# Exploring a minibinder against an Acer CTLH domain-containing protein

The target is a CTLH domain-containing protein from Acer: MGSVEEERSLLEEGLTQLLEFALCYLEKSKFHSDDFTMQEELIYLILQFLDEENFKETLHKLELETKVYFDMDYVVECMINRKWDHVEKYLSAFTKMDDNRYSMDVFSRIQKQKHFEAVYRQEKHPSNPEKGHECDATILKMLLEENPILQEKLKFPSIDKSRLKKLIKQAHEGRSSPALNGDGVPKNRKEIL

The starting minibinder has 63 residues: NDEELDFMNEFLEFLDEYFEAMVKNSDKMSEEEREEMEAQFEKEHDRFIDKYFDYKKKKKKKK

Backbone model:
Amino acid sequence: MGSVEEERSLLEEGLTQLLEFALCYLEKSKFHSDDFTMQEELIYLILQFLDEENFKETLHKLELETKVYFDMDYVVECMINRKWDHVEKYLSAFTKMDDNRYSMDVFSRIQKQKHFEAVYRQEKHPSNPEKGHECDATILKMLLEENPILQEKLKFPSIDKSRLKKLIKQAHEGRSSPALNGDGVPKNRKEIL
Amino acid sequence: NDEELDFMNEFLEFLDEYFEAMVKNSDKMSEEEREEMEAQFEKEHDRFIDKYFDYKKKKKKKK
């Protein structure tokens, strides 16, 4: 934990460079995806970067705050590790209990599991928590996959992982490219695409 | 809105009753008895959810 300030600083610098380059790339490109806005495309690029660099806590916090992508693998991992408060907080960013039958079913089953595990830890000899936990996780995953509010957010778009690193590198070099800009030779933007 | 609260209170009471029965009987319950209790949970759980959203569907049609 002593390096949290260093990790935060590196993340902030990387995000700033990523934002600058992605916006510049999107402005130069006539390529449009009908499925995404320019901001959503940028958010997905940032999410991919955080995942590749293994910044998992920041990744999931950004997923929760931006609400463009519902990370089922993260939610299932939280369920398996019995982090039900994390599951509730994350899910609440995307849907409310009374939005539809799938949301009510999921939230009530989460409460069932939290209650059972609290009682098991404090007052009772073991039932088989692994059997009950596995059953609930499978049912919960199916309910989340069938939830119409979540369905369009379950897909992570296909983004070339190397494109992001190239964009960051090009933005950094463009910021440090003294001779080409000073020579008066125009830089052909199409060569960058 | 008062009727929605009544449904939700009924649902929460059902959950509390189920949880209390599980705690009270967990040490004495056979595997078959546990499976029967879980099957009853699934039936009543679906029944309450169906009632709630059937009510909301009818309320929307009146508007």

Two binder helices lie across a mostly helical site. The first runs from target Met97 past Ser108, Lys112 and His115 to Val119. The second covers target Arg101, Met104, Asp105 and Arg109 and reaches the loop at Asp98. All structures and binding outcomes here are computed, and none is measured.

## F19E

Phe19, on the binder's first helix, rests against target Lys112 and His115. What happens when it becomes glutamate?

Predicted affinity rises, making this the working design. Glu19 keeps both contacts, adds target Phe116 and forms a salt bridge with Lys112, while binder Leu15 now meets target Ser108. The charge pair may help, as may shedding a bulky ring.

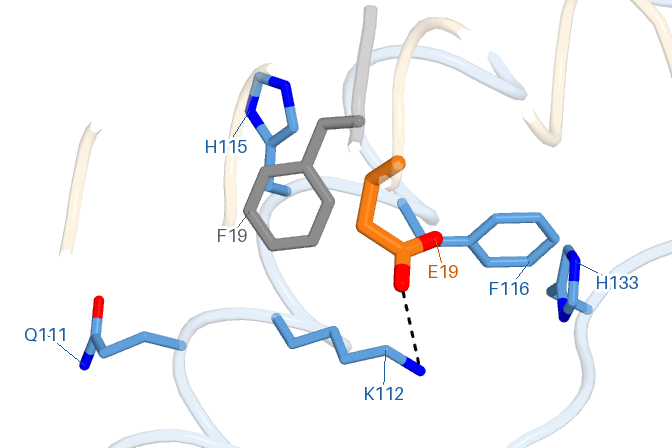
F19E beside target Lys112, His115 and Phe116, with the old side chain gray, the new one orange and target residues blue. These views use one predicted model apiece and draw its polar contacts as dashes; the text counts only contacts that most of the models share.

## H45Y

On the second helix, binder His45 touches target Asp105 and Arg109 and hydrogen-bonds to Ser108. How does tyrosine fare there?

It ranks far lower, and no reliable complex emerges. The longer ring probably cannot fit while preserving the hydrogen bond. His45 stays.

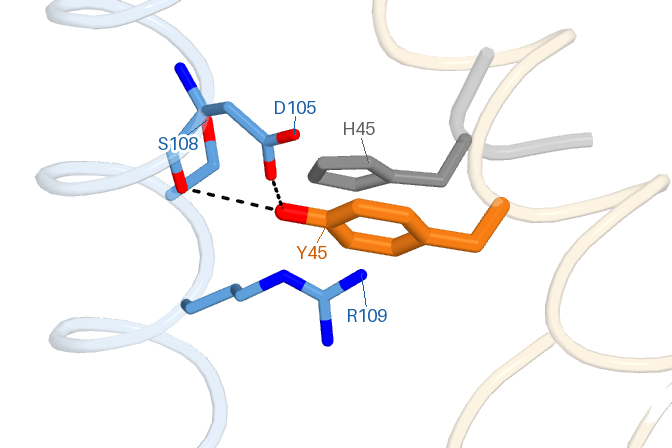
H45Y with target Asp105, Ser108 and Arg109.

## F11D

What does aspartate do in place of binder Phe11, which lies against target Met97, Met104 and Ser108?

Computed binding drops steeply, leaving the binder's placement uncertain. The two methionines offer a greasy surface that likely suits a ring better than a charge that prefers water.

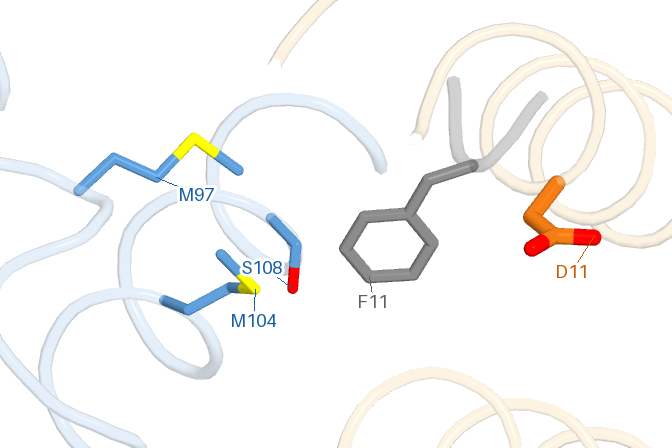
F11D laid onto the earlier design's pose, with target Met97, Met104 and Ser108.

## L15F

One helical turn along, binder Leu15 contacts target Ser108. What if it becomes phenylalanine?

The calculation strongly disfavors the swap and finds no convincing pose. Both side chains are hydrophobic, so the ring's size or rigidity is the likely problem.

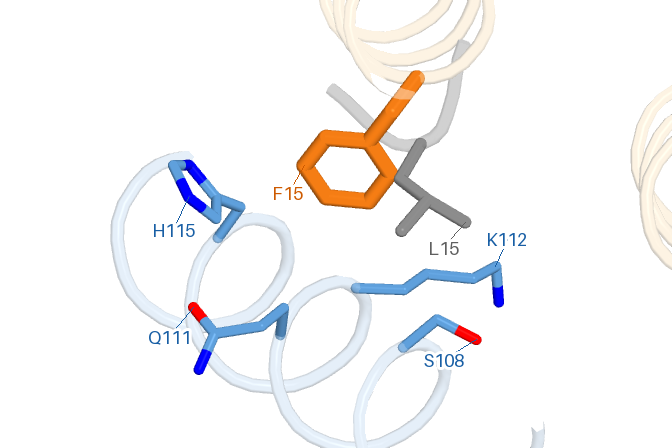
L15F among target Ser108, Gln111, Lys112 and His115.

## F11A

How does alanine compare with binder Phe11 against target Met97, Met104 and Ser108?

The predicted loss is large, with no dependable structure. Since neutral alanine suffers as aspartate does, losing the ring's nonpolar bulk plausibly explains both results. Phe11 remains.

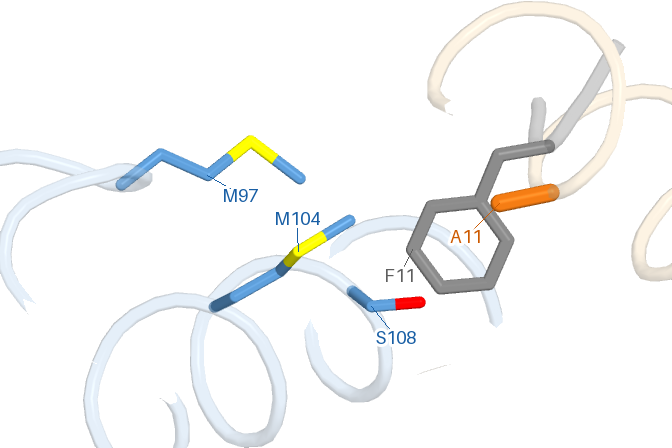
F11A facing target Met97, Met104 and Ser108.

## I49Q

Binder Ile49 sits on the second helix among target Arg101, Met104 and Asp105. What follows a swap to glutamine?

Predicted affinity falls sharply, and the binder has no clear placement. A polar amide is probably a poor partner for Met104 and the carbon stems of its charged neighbors.

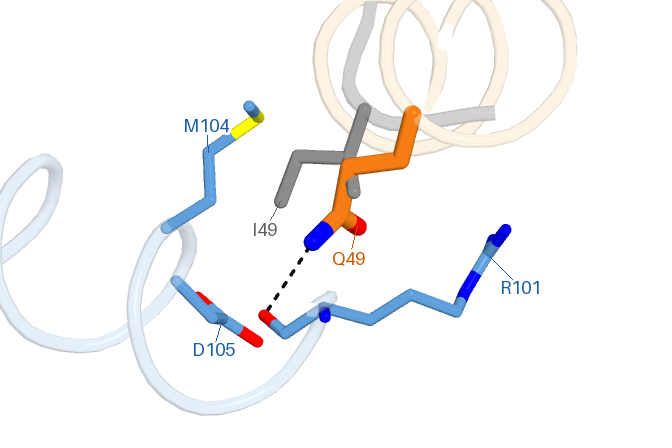
I49Q with target Arg101, Met104 and Asp105.

## I49V

And if valine takes over from binder Ile49 against the same target residues?

This design also ranks far lower, without a trustworthy pose. Valine is hydrophobic and branched like isoleucine but one carbon smaller, suggesting that exact fit matters here.

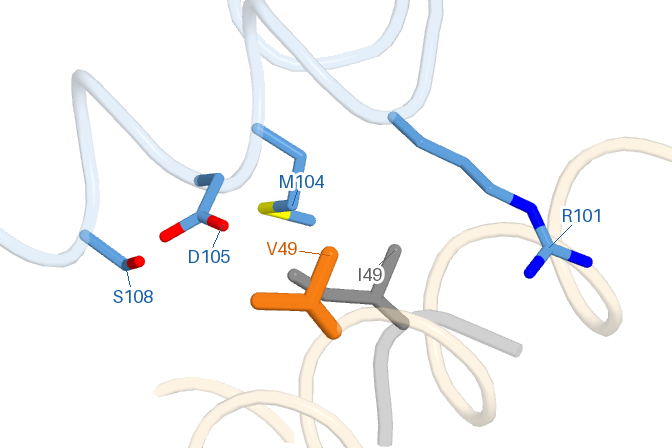
I49V near target Arg101, Met104, Asp105 and Ser108.

## Y52W/F53L

Binder Tyr52 hydrogen-bonds to target Asp98 and touches Met104, while binder Phe53 covers target Asp98, Asn100, Arg101 and Met104. What comes of making them tryptophan and leucine?

A large predicted loss follows, with the complex unresolved. Enlarging one ring and removing the other may spoil the fit against the loop, though neither swap can be blamed alone.

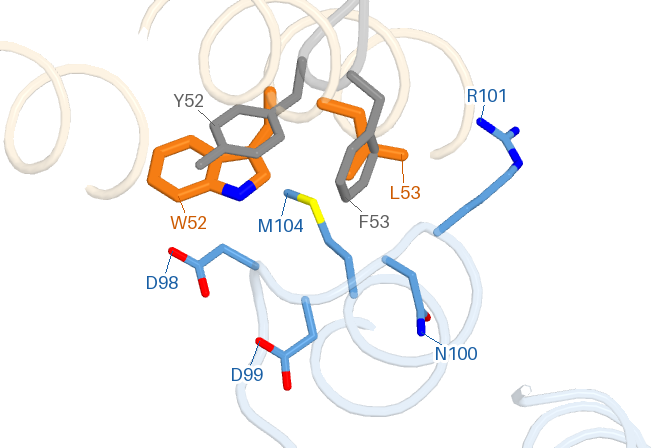
Y52W/F53L beside target Asp98, Asn100, Arg101 and Met104.

## L15F/K56R

Binder Leu15 meets target Ser108, and binder Lys56 forms a salt bridge with target Asp98. How do phenylalanine and arginine fare together?

Computed binding goes far down, and no pose is well supported. L15F alone does likewise, so this says little about Arg56.

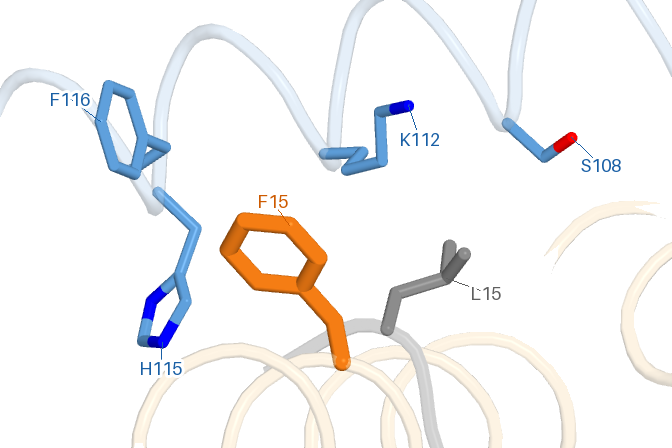
The L15F swap with target Ser108, Lys112, His115 and Phe116.

## E38K

Binder Glu38, on the second helix, has no lasting contact with the target. What does reversing its charge do?

The design is heavily disfavored and yields no reliable complex. The contacts do not explain this, although added positive charge might sit badly with a site rich in lysine and arginine.

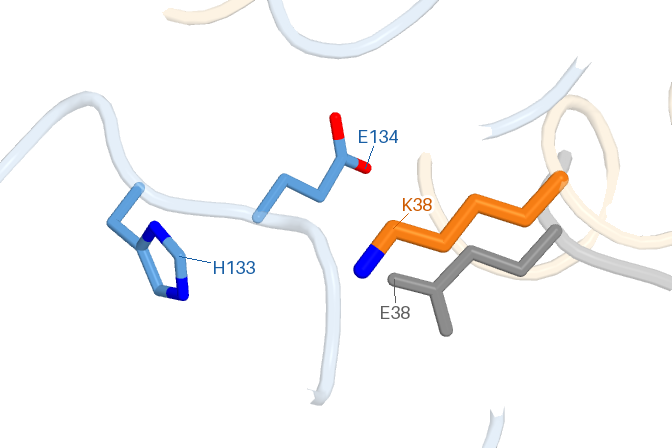
E38K with target His133 and Glu134.

## L15V

The working design still carries only F19E. What if its Leu15, touching target Ser108, becomes valine?

The design ranks higher, and the swap is kept. Val15 lies against target Lys112 instead of Ser108. Taken with the phenylalanine result, this suggests that a compact side chain lets the helices fit together more comfortably.

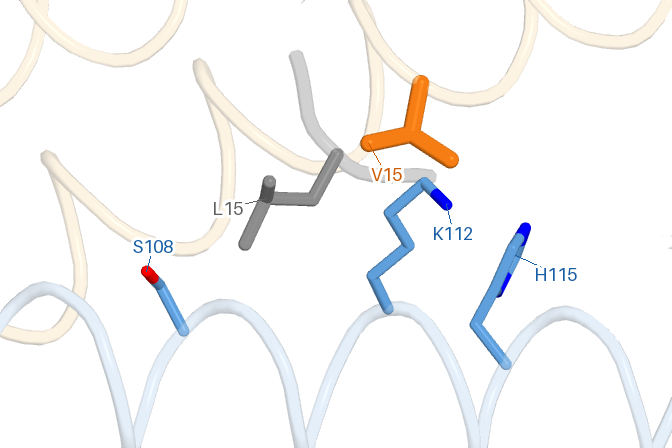
L15V beside target Ser108, Lys112 and His115.

## F7T/H45Q

Binder Phe7 now touches target Met97, Met104 and Ser108, and binder His45 still meets target Asp105, Ser108 and Arg109. What do threonine and glutamine do in their places?

Predicted affinity falls a long way, with no credible pose. Lost nonpolar packing, a disturbed hydrogen bond to Ser108, or both could be responsible.

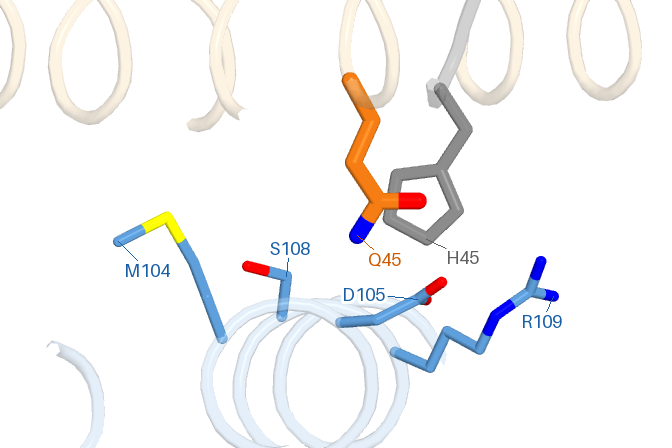
The H45Q swap with target Met104, Asp105, Ser108 and Arg109.

## I49Y

How does tyrosine fare where binder Ile49 nestles among target Arg101, Met104 and Asp105?

It is strongly disfavored by the calculation, which cannot place the binder with confidence. With polar, smaller and larger replacements all losing, this spot appears to suit isoleucine's particular shape.

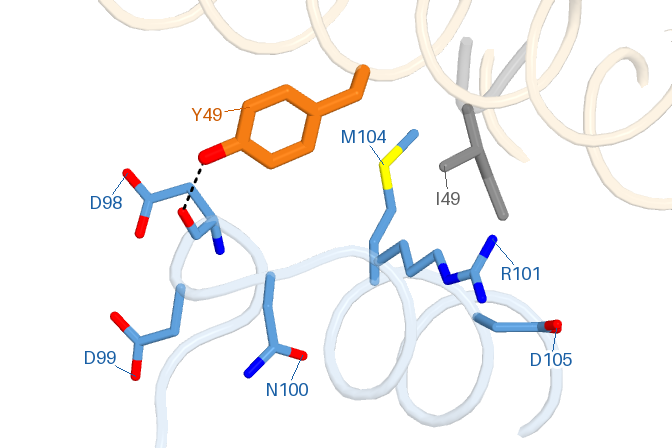
I49Y near target Asp98, Arg101, Met104 and Asp105.

## Y52F

Binder Tyr52 leans on target Asp98 and Met104 and hydrogen-bonds to the former. What happens without its hydroxyl?

Computed binding is about unchanged. Phe52 loses the hydrogen bond but retains the packing, so the ring probably supplies most of what matters. The working design keeps Tyr52.

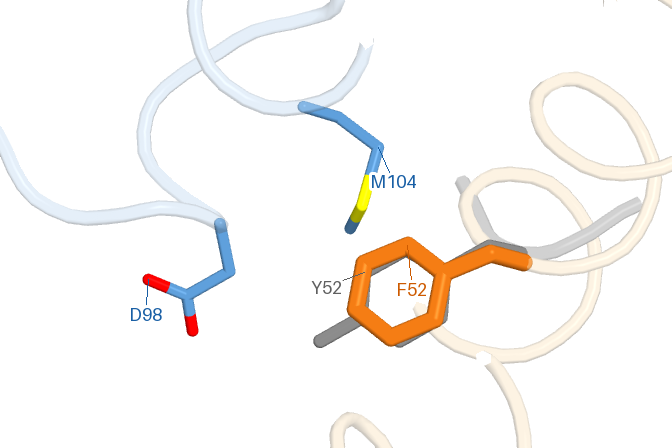
Y52F against target Asp98 and Met104.

## E20D

Binder Glu20, on the first helix, makes no consistent target contact. What does shortening it to aspartate bring?

It brings a predicted gain and joins the working design. Asp20 has the same charge and likewise lacks a steady partner, so the contacts leave the gain unexplained.

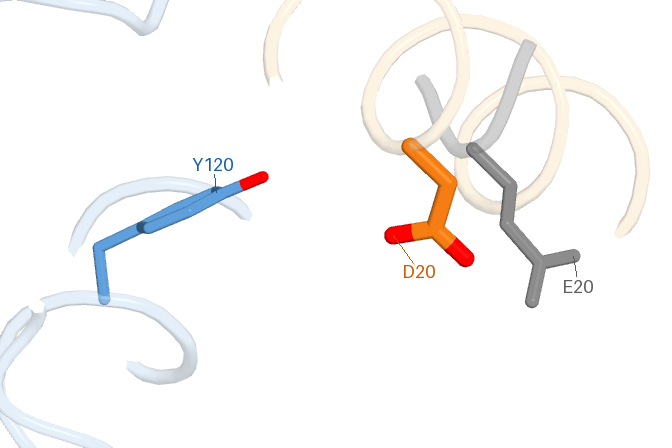
E20D with target Tyr120.

## D16N/E19V

Binder Asp16 hydrogen-bonds to target His115, while binder Glu19 pairs with target Lys112 and touches Phe116. What if these acids become asparagine and valine?

Computed binding goes up, and both swaps are carried forward. Asn16 touches His115 without the hydrogen bond, and Val19 fits against Lys112, His115 and Phe116. Binder Asp20 now hydrogen-bonds to target His115, and binder Met8 reaches target Asp98.

The salt bridge thus appears dispensable, perhaps because compact nonpolar packing and the relocated hydrogen bond make up for it. Neither swap can take the credit alone.

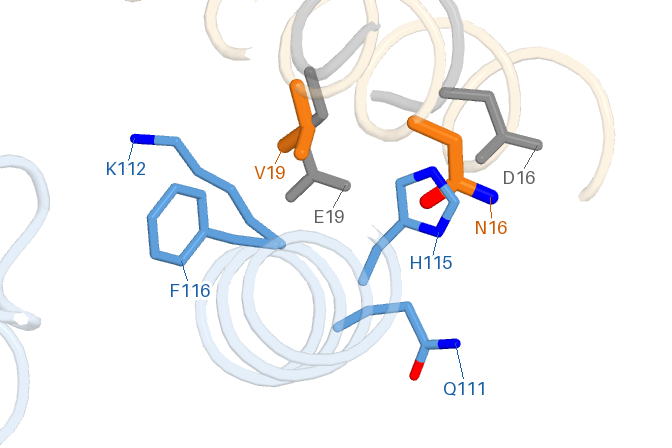
D16N/E19V with the old binder laid onto the new pose, beside target Gln111, Lys112, His115 and Phe116.

## A21E

Binder Ala21 has no regular partner on the target. What does glutamate do there?

The design ranks about the same. Glu21 finds no steady contact either, probably because it faces solvent, and Ala21 stays.

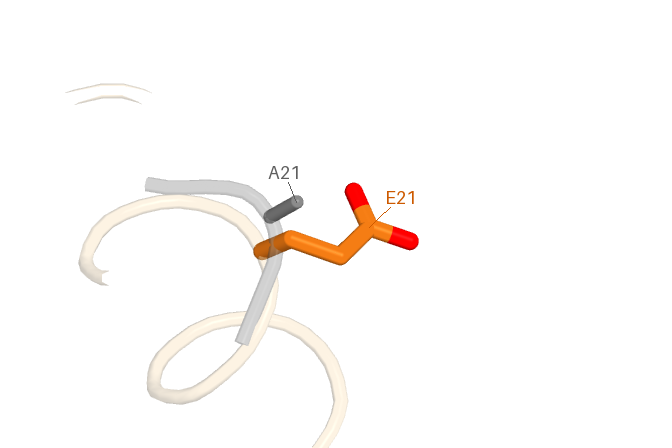
A21E, with no target residue near enough to draw.

## What does this target want from a binder?

The best design carries L15V/D16N/F19V/E20D, ranks far higher than the start and has a confidently predicted interface: NDEELDFMNEFLEFVNEYVDAMVKNSDKMSEEEREEMEAQFEKEHDRFIDKYFDYKKKKKKKK

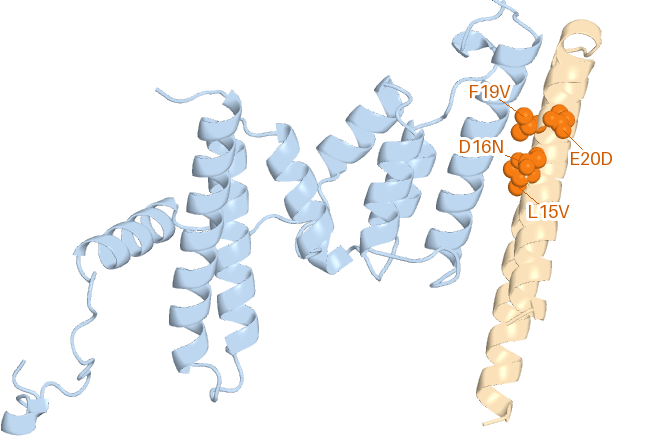
The final complex, with the target pale blue, the binder pale orange and side chains that differ from the start as orange spheres.

The predictions favor a closely fitted hydrophobic core over target Met97 and Met104, built from binder Phe11, Ile49 and an aromatic ring at 52, whose hydroxyl seems optional. They also support keeping binder His45, hydrogen-bonded to target Ser108, and binder Phe53, though its evidence comes from a paired swap.

Toward target Lys112, His115 and Phe116, they favor compact side chains: valine at binder position 15, and valine at 19 together with Asn16, beside the short acid Asp20. At the edges, binder Glu42, Asp50 and Lys56 form modelled salt bridges with target Arg109, Arg101 and Asp98 respectively, though none is tested alone.

The calculation argues against removing the ring at binder position 11, putting phenylalanine at 15 or tyrosine at 45, making even a conservative change at 49, and reversing the charge at 38.